# Side-chain changes in a nanobody against a UPF0033 domain

The target was a UPF0033 domain-containing protein from Actinomycetota.

Target sequence: MSVLDCRGQRCPLPVIALARRLPEVEVGEVVRVLADDPAAANDIPAWCRMRGQEYLGATEVDGSPAFDVRRVS

Starting nanobody, numbered sequentially along the chain: DVQLVESGGGLVQPGGSLRLSCAYSGSISSFPLMDWYRQAPGKERELVAGIFRFSGFYADSTNYADSVKGRFTISRDSAKNTVYLQMNSLKPEDTAVYYCNADRYGLYTTYDYWGQGTQVTVSS

Co-folded model of the target and the binder:
Amino acid sequence: MSVLDCRGQRCPLPVIALARRLPEVEVGEVVRVLADDPAAANDIPAWCRMRGQEYLGATEVDGSPAFDVRRVS
Amino acid sequence: DVQLVESGGGLVQPGGSLRLSCAYSGSISSFPLMDWYRQAPGKERELVAGIFRFSGFYADSTNYADSVKGRFTISRDSAKNTVYLQMNSLKPEDTAVYYCNADRYGLYTTYDYWGQGTQVTVSS
Repeated sequence: MSVLDCRGQRCPLPVIALARRLPEVEVGEVVRVLADDPAAANDIPAWCRMRGQEYLGATEVDGSPAFDVRRVS
Repeated sequence: DVQLVESGGGLVQPGGSLRLSCAYSGSISSFPLMDWYRQAPGKERELVAGIFRFSGFYADSTNYADSVKGRFTISRDSAKNTVYLQMNSLKPEDTAVYYCNADRYGLYTTYDYWGQGTQVTVSS
């Protein structure tokens, strides 16, 4: 699992970082995005659907939202 | 609550064009992901095109199924609360009921809304 720490960043920065990182991991690998901008809860799942990647859901890490994305292509 | 109404379907010859509209109503505090899906008889519903504006972007982001890329264009008119699908160079395999869909994501939930569909028939 690869962790992408975007806490303190405003959208669209977490989505941009995710878009750059996901091609760098192997297919089937999970990227966990840490992001505390409220817009990320909408933007990250939408990005996954639009790019055909798997959104696994949100969790909490150290009081901050974390969004898990699996590379499928 | 959100309501979606499709229009613009019809019968057209191969090579022709149609423009579908999806009017949405109700209270939407943020822009949802708006999609067109289609379902041909005996087949599963498939994604055709989507449009979304990410927070902090000045332009809409779009995506298309490979089978329609270069022929179909999705667009949005925010002033009219309407999403369009311009369909050019239509083929018989484009025959289907076309559905407008809106997805809005919360932290742990997805709110999913569908229109009733509009029939597109491409035949000689």

The structures and effects described here came from computation and remain unverified by experiment.

## F54M

The first candidate, F54M, ranked far below the starting design. In the binder's CDR2, Phe54 had rested against the target's Val15, Asp43, Ala46, Trp47 and Met50. With methionine, no reliable binding arrangement emerged. Perhaps a flexible chain could not replace a flat ring on this largely nonpolar patch.

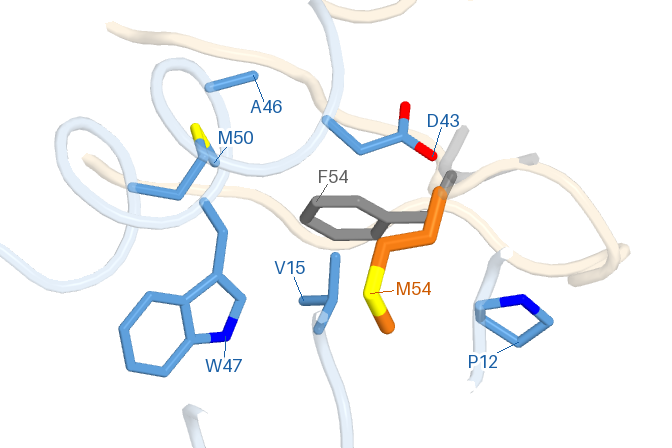
F54M near the target's Val15, Asp43, Trp47 and Met50, with the old side chain gray, the new one orange and target residues blue. Each close-up shows one of several predicted models, with close polar atoms joined by dashes; a bond that most other predictions lack is treated as absent in the text.

## L107W

With L107W, predicted binding was weaker. Leu107, in CDR3, had touched the target's Ala58 and Phe67. Tryptophan kept Phe67 and reached Pro65 but lost Ala58, suggesting that the larger ring fitted less well.

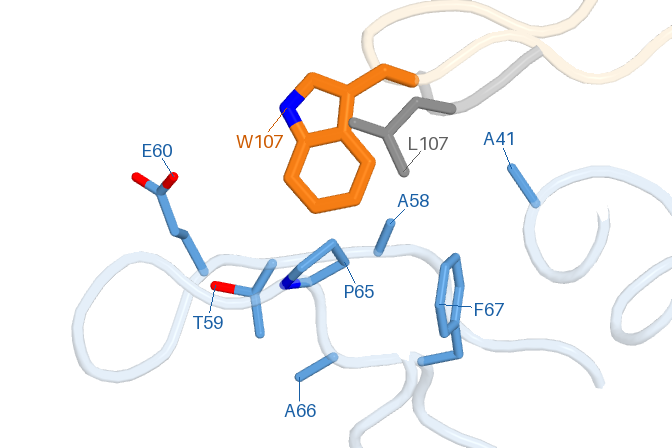
L107W beside the target's Ala58, Pro65 and Phe67.

## I51L + L107V + Y108V

The combination I51L + L107V + Y108V ranked much worse. The binder's Ile51 had only grazed the target's Met50, while its Leu107 and Tyr108 both met the target's Ala58. Shortening both may have stripped that patch, but the modelled complex was uncertain and no single change could be blamed.

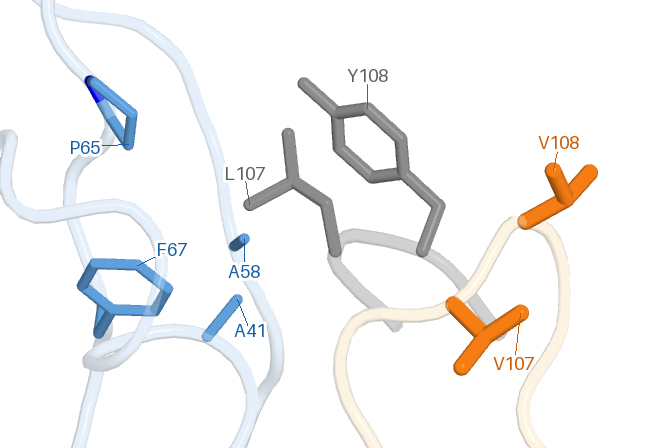
L107V and Y108V laid onto the earlier pose, near the target's Ala58 and Phe67.

## F54I

F54I was expected to reduce affinity sharply. It left no dependable pose in which to inspect the former contacts with the target's Val15 and Trp47. Like methionine, isoleucine is hydrophobic but lacks a ring, so hydrophobicity alone seemed insufficient.

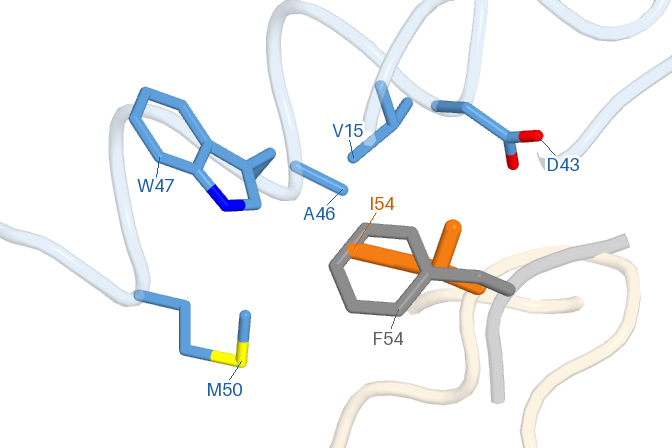
F54I among the target's Val15, Asp43, Ala46, Trp47 and Met50.

## G56F

G56F ranked far lower. The binder's Gly56 had brushed the target's Cys11 and Pro12, and the variant could not be placed with confidence. Phenylalanine may have crowded that loop or denied CDR2 a backbone shape available to glycine.

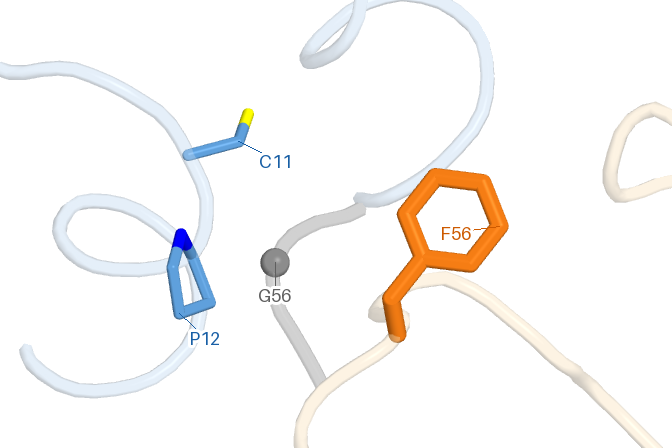
G56F laid onto the earlier pose, beside the target's Cys11 and Pro12.

## F57H

Predicted binding was much weaker with F57H. Phe57, also in CDR2, had lain against the target's Pro12 and Ile16. A polar ring may suit those nonpolar neighbors poorly, but without a trustworthy pose the cause stayed unclear.

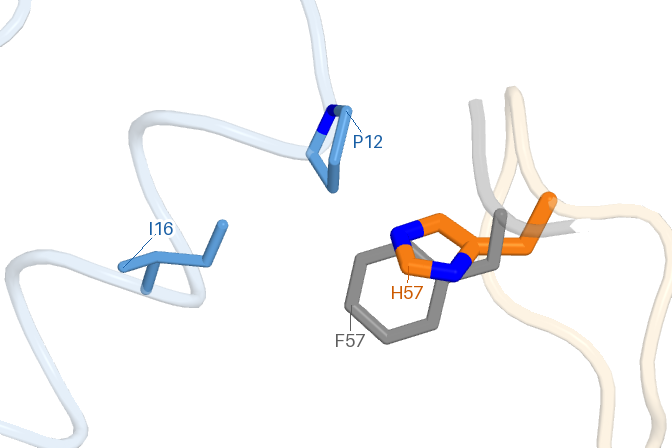
F57H near the target's Pro12 and Ile16.

## S55Y

S55Y also ranked far worse. The binder's Ser55 had formed a backbone hydrogen bond to the target's Asp43. Tyrosine has the same backbone groups, yet gave no settled complex, so its bulk may have kept the loop from approaching.

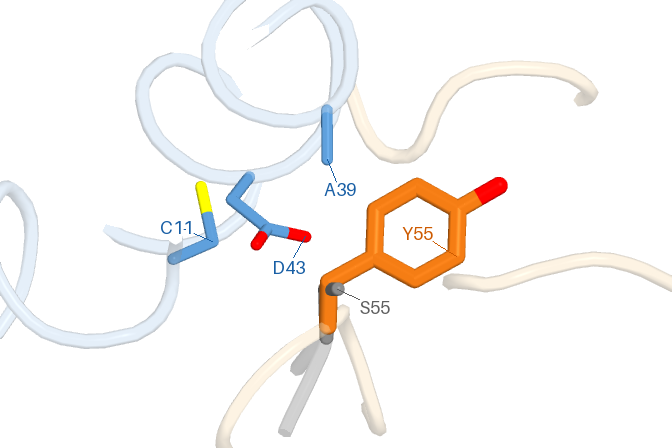
S55Y laid onto the earlier pose, near the target's Cys11, Ala39 and Asp43.

## L107A

L107A was expected to reduce affinity. Alanine gave up leucine's contact with the target's Phe67 and only skimmed Ala58. With both a larger and a smaller residue ranking lower, this site appeared to prefer a medium-sized hydrophobic side chain.

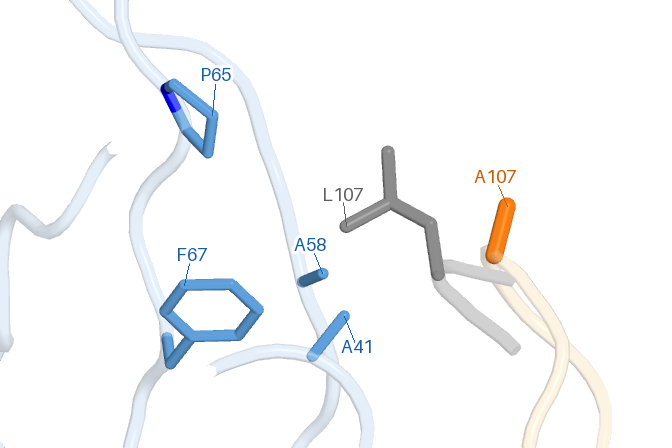
L107A near the target's Ala58 and Phe67.

## L33V + R104L + L107R

The candidate L33V + R104L + L107R ranked much lower. It shortened the binder's Leu33, which had met the target's Ala46, Arg49 and Met50, and replaced its Arg104, marginally in touch with the target's Asn42. It also put a charge where Leu107 had made nonpolar contacts. No credible pose resulted, and the effects could not be separated.

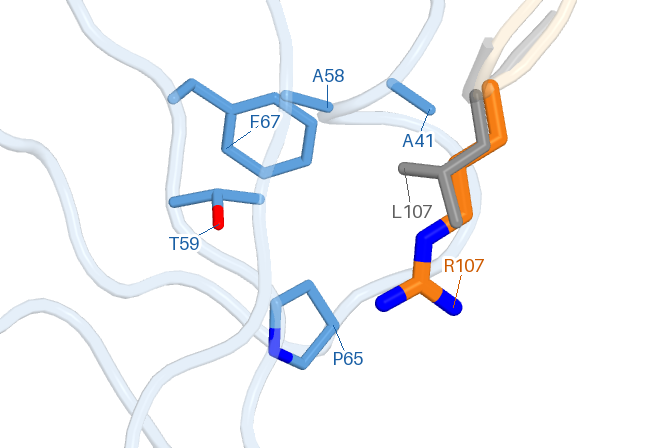
L107R near the target's Ala58, Pro65 and Phe67.

## L33Y

With L33Y, predicted binding was weaker. This CDR1 tyrosine kept leucine's contacts with the target's Ala46, Arg49 and Met50, and added a hydrogen bond to the Met50 backbone. However, the binder's Phe52 lost the target's Asp43 and Met50, and its Tyr105 lost a backbone hydrogen bond to the target's Asn42. The new bond apparently did not repay the disturbance around it.

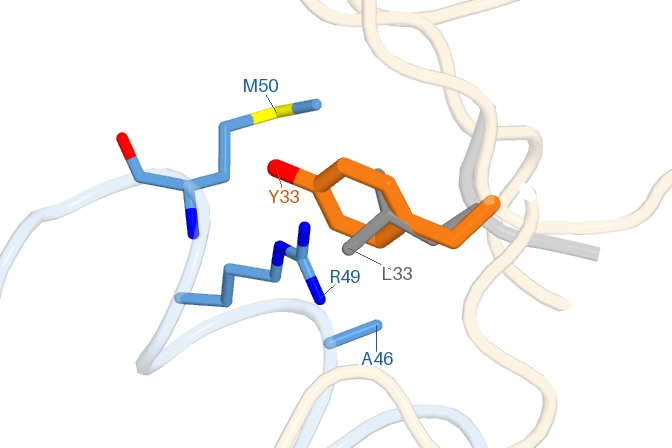
L33Y beside the target's Ala46, Arg49 and Met50.

## L33I

L33I ranked far worse, and no convincing pose remained. Isoleucine matches leucine in size but branches closer to the backbone. Together with the tyrosine result, this suggested that leucine's particular shape mattered against the target's helix.

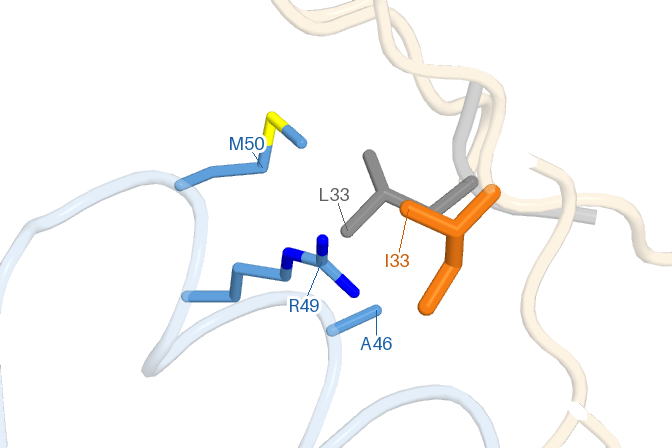
L33I near the target's Ala46, Arg49 and Met50.

## Y108S

Y108S was expected to reduce affinity greatly. The binder's Tyr108 had leaned on the target's Ala58, whereas serine made no lasting contact. Neighboring Leu107 lost that alanine too, so the ring may have helped position this stretch of CDR3.

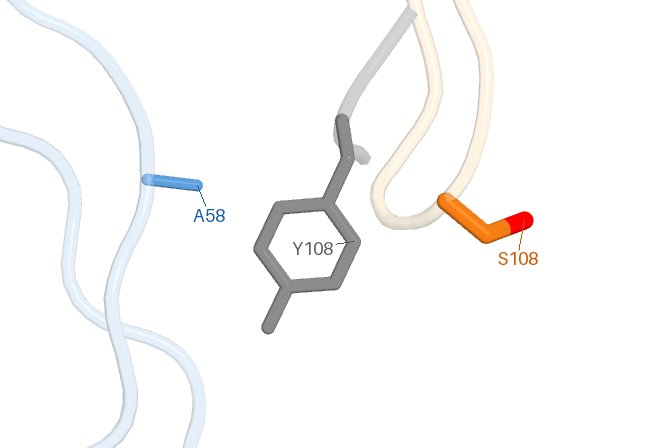
Y108S near the target's Ala58.

## D35Y + F52N + Y108L

D35Y + F52N + Y108L ranked far below the current lead, still the starting design. The binder lost Asp35, which had formed a salt bridge with the target's Arg49, and Phe52, which had covered the target's Asn42, Asp43, Ala46 and Met50. The ring facing the target's Ala58 went as well. Any of these losses could have left the pose unresolved.

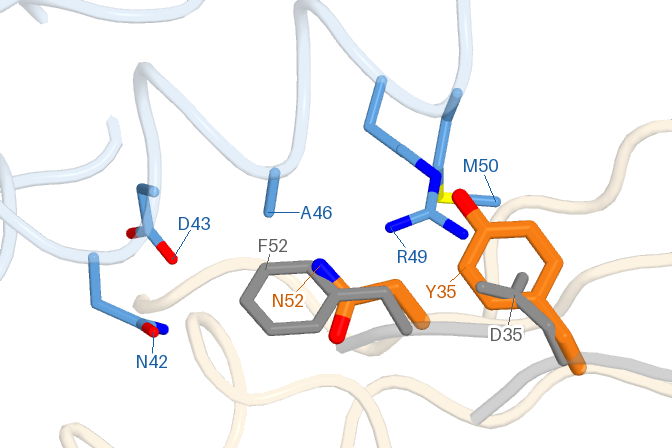
F52N and D35Y near the target's Asn42, Asp43, Ala46, Arg49 and Met50.

## F52Y + F54W + L107F

Predicted binding was far weaker for F52Y + F54W + L107F. Each change enlarged a binder residue already touching the target: Phe52 and Phe54 around its Asp43 and Met50, and Leu107 at its Phe67. Crowding was plausible, but the structure was too uncertain to locate it.

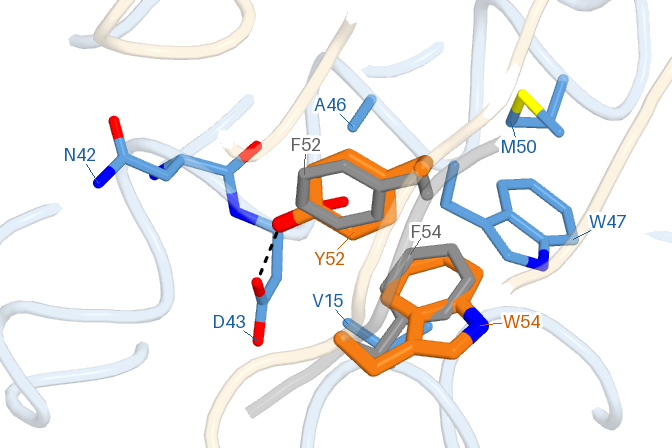
F52Y and F54W near the target's Val15, Asp43, Trp47 and Met50.

## Y105V

Y105V ranked much worse. In CDR3, Tyr105 had spanned the target's Asn42, Pro45 and Ala46, with a backbone hydrogen bond to Asn42. Valine retained only Pro45. The binder's Asp103 and Leu107 gained the target's Arg49 and Ala41, respectively, while its Phe52 and Tyr108 lost Asn42 and Ala58. The broad ring had probably steadied the loop against the helix.

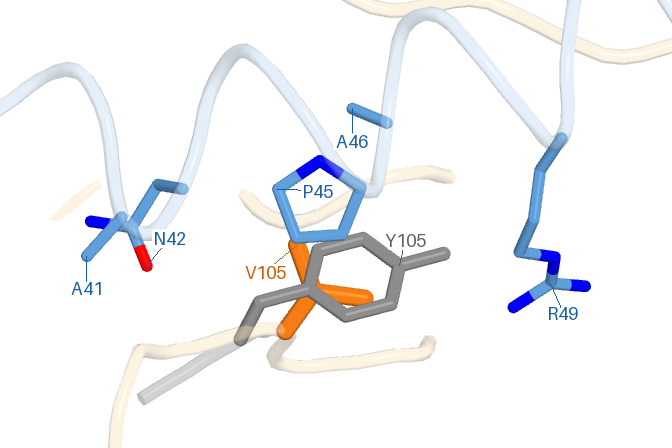
Y105V beside the target's Asn42, Pro45 and Ala46.

## F57S

F57S ranked higher and became the current lead. Serine gave up the target's Ile16 and scarcely reached Pro12, and the binder's Phe54 lost the target's Ala46. These contacts did not explain the gain. A small residue may have let CDR2 settle more comfortably than either phenylalanine or histidine.

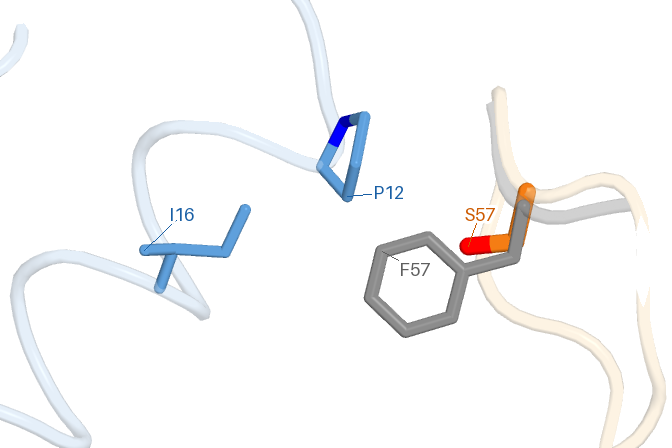
F57S near the target's Pro12 and Ile16.

## F31S

Added to that lead, F31S was expected to enhance affinity and was carried forward. Phe31, in CDR1, had made only glancing contact with the target's Asn42, whereas Ser31 formed a backbone hydrogen bond to it. Removing the ring may have let the main chain approach this polar residue.

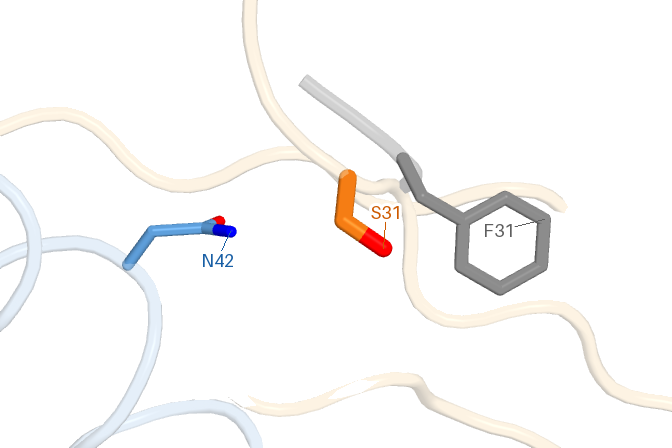
F31S beside the target's Asn42.

## F54Y + S55A + D112S

F54Y + S55A + D112S ranked better again and became the current lead. The binder's Tyr54 kept a six-membered ring against the target's Val15, Asp43 and Trp47, and its Ala55 preserved the backbone hydrogen bond to Asp43. Binder position 112 had no stable target contact before or after. The contacts thus offered no explanation, and no change could be credited alone.

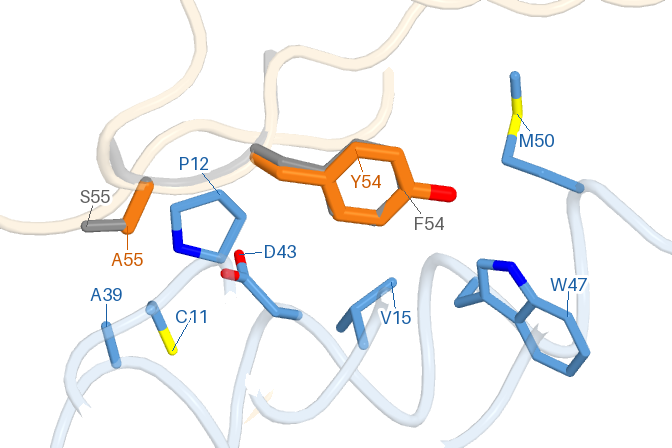
F54Y and S55A near the target's Val15, Asp43 and Trp47.

## A55S

Reversing one of those changes with A55S left the ranking about the same, so the current lead kept alanine. Both small residues supported the backbone hydrogen bond to the target's Asp43. The previous gain therefore probably came from F54Y, D112S or both.

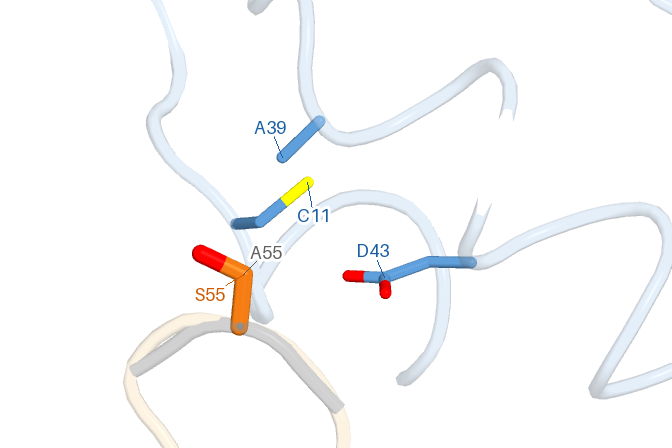
A55S near the target's Cys11, Ala39 and Asp43.

## What the predictions favored

The best design carried F31S + F54Y + S55A + F57S + D112S. It ranked far above the start, with a confidently predicted interface.

Final nanobody: DVQLVESGGGLVQPGGSLRLSCAYSGSISSSPLMDWYRQAPGKERELVAGIFRYAGSYADSTNYADSVKGRFTISRDSAKNTVYLQMNSLKPEDTAVYYCNADRYGLYTTYSYWGQGTQVTVSS

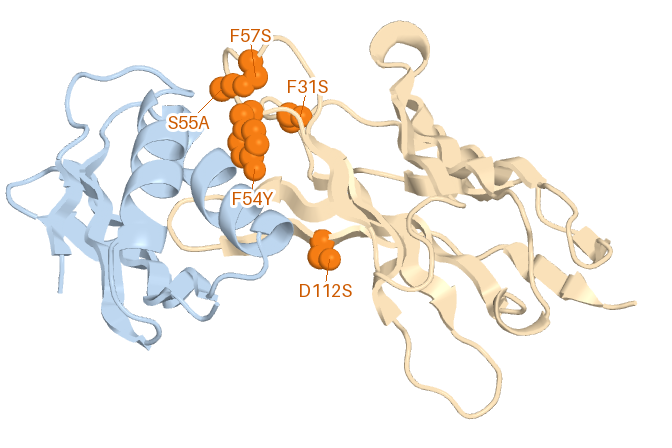
The final complex, with the target pale blue, the binder pale orange and side chains that differ from the start as orange spheres.

The modelled interface centered on the target's helical stretch from Asn42 to Met50. The predictions favored six-membered aromatic rings at binder positions 54, against the target's Val15 and Trp47, and 105, against its Pro45 and Ala46. They favored leucine at binder position 33, beside the target's Arg49 and Met50. At the neighboring strands, they preferred the binder's Leu107 against the target's Pro65 and Phe67, and its Tyr108 against the target's Ala58.

The binder's Phe52 and its Asp35, which paired with the target's Arg49, were retained but never changed alone. Its framework residues Leu47 and Asn63, contacting the target's Arg49 and Met50 respectively, went untested.

Around these anchors, the predictions favored small binder residues: serine at 31 and serine or alanine at 55, allowing backbone hydrogen bonds to the target's Asn42 and Asp43, with glycine at 56 and serine at 57. They argued against bulk at those positions, against removing the rings at 54, 105 or 108, and against reshaping the leucines at 33 and 107.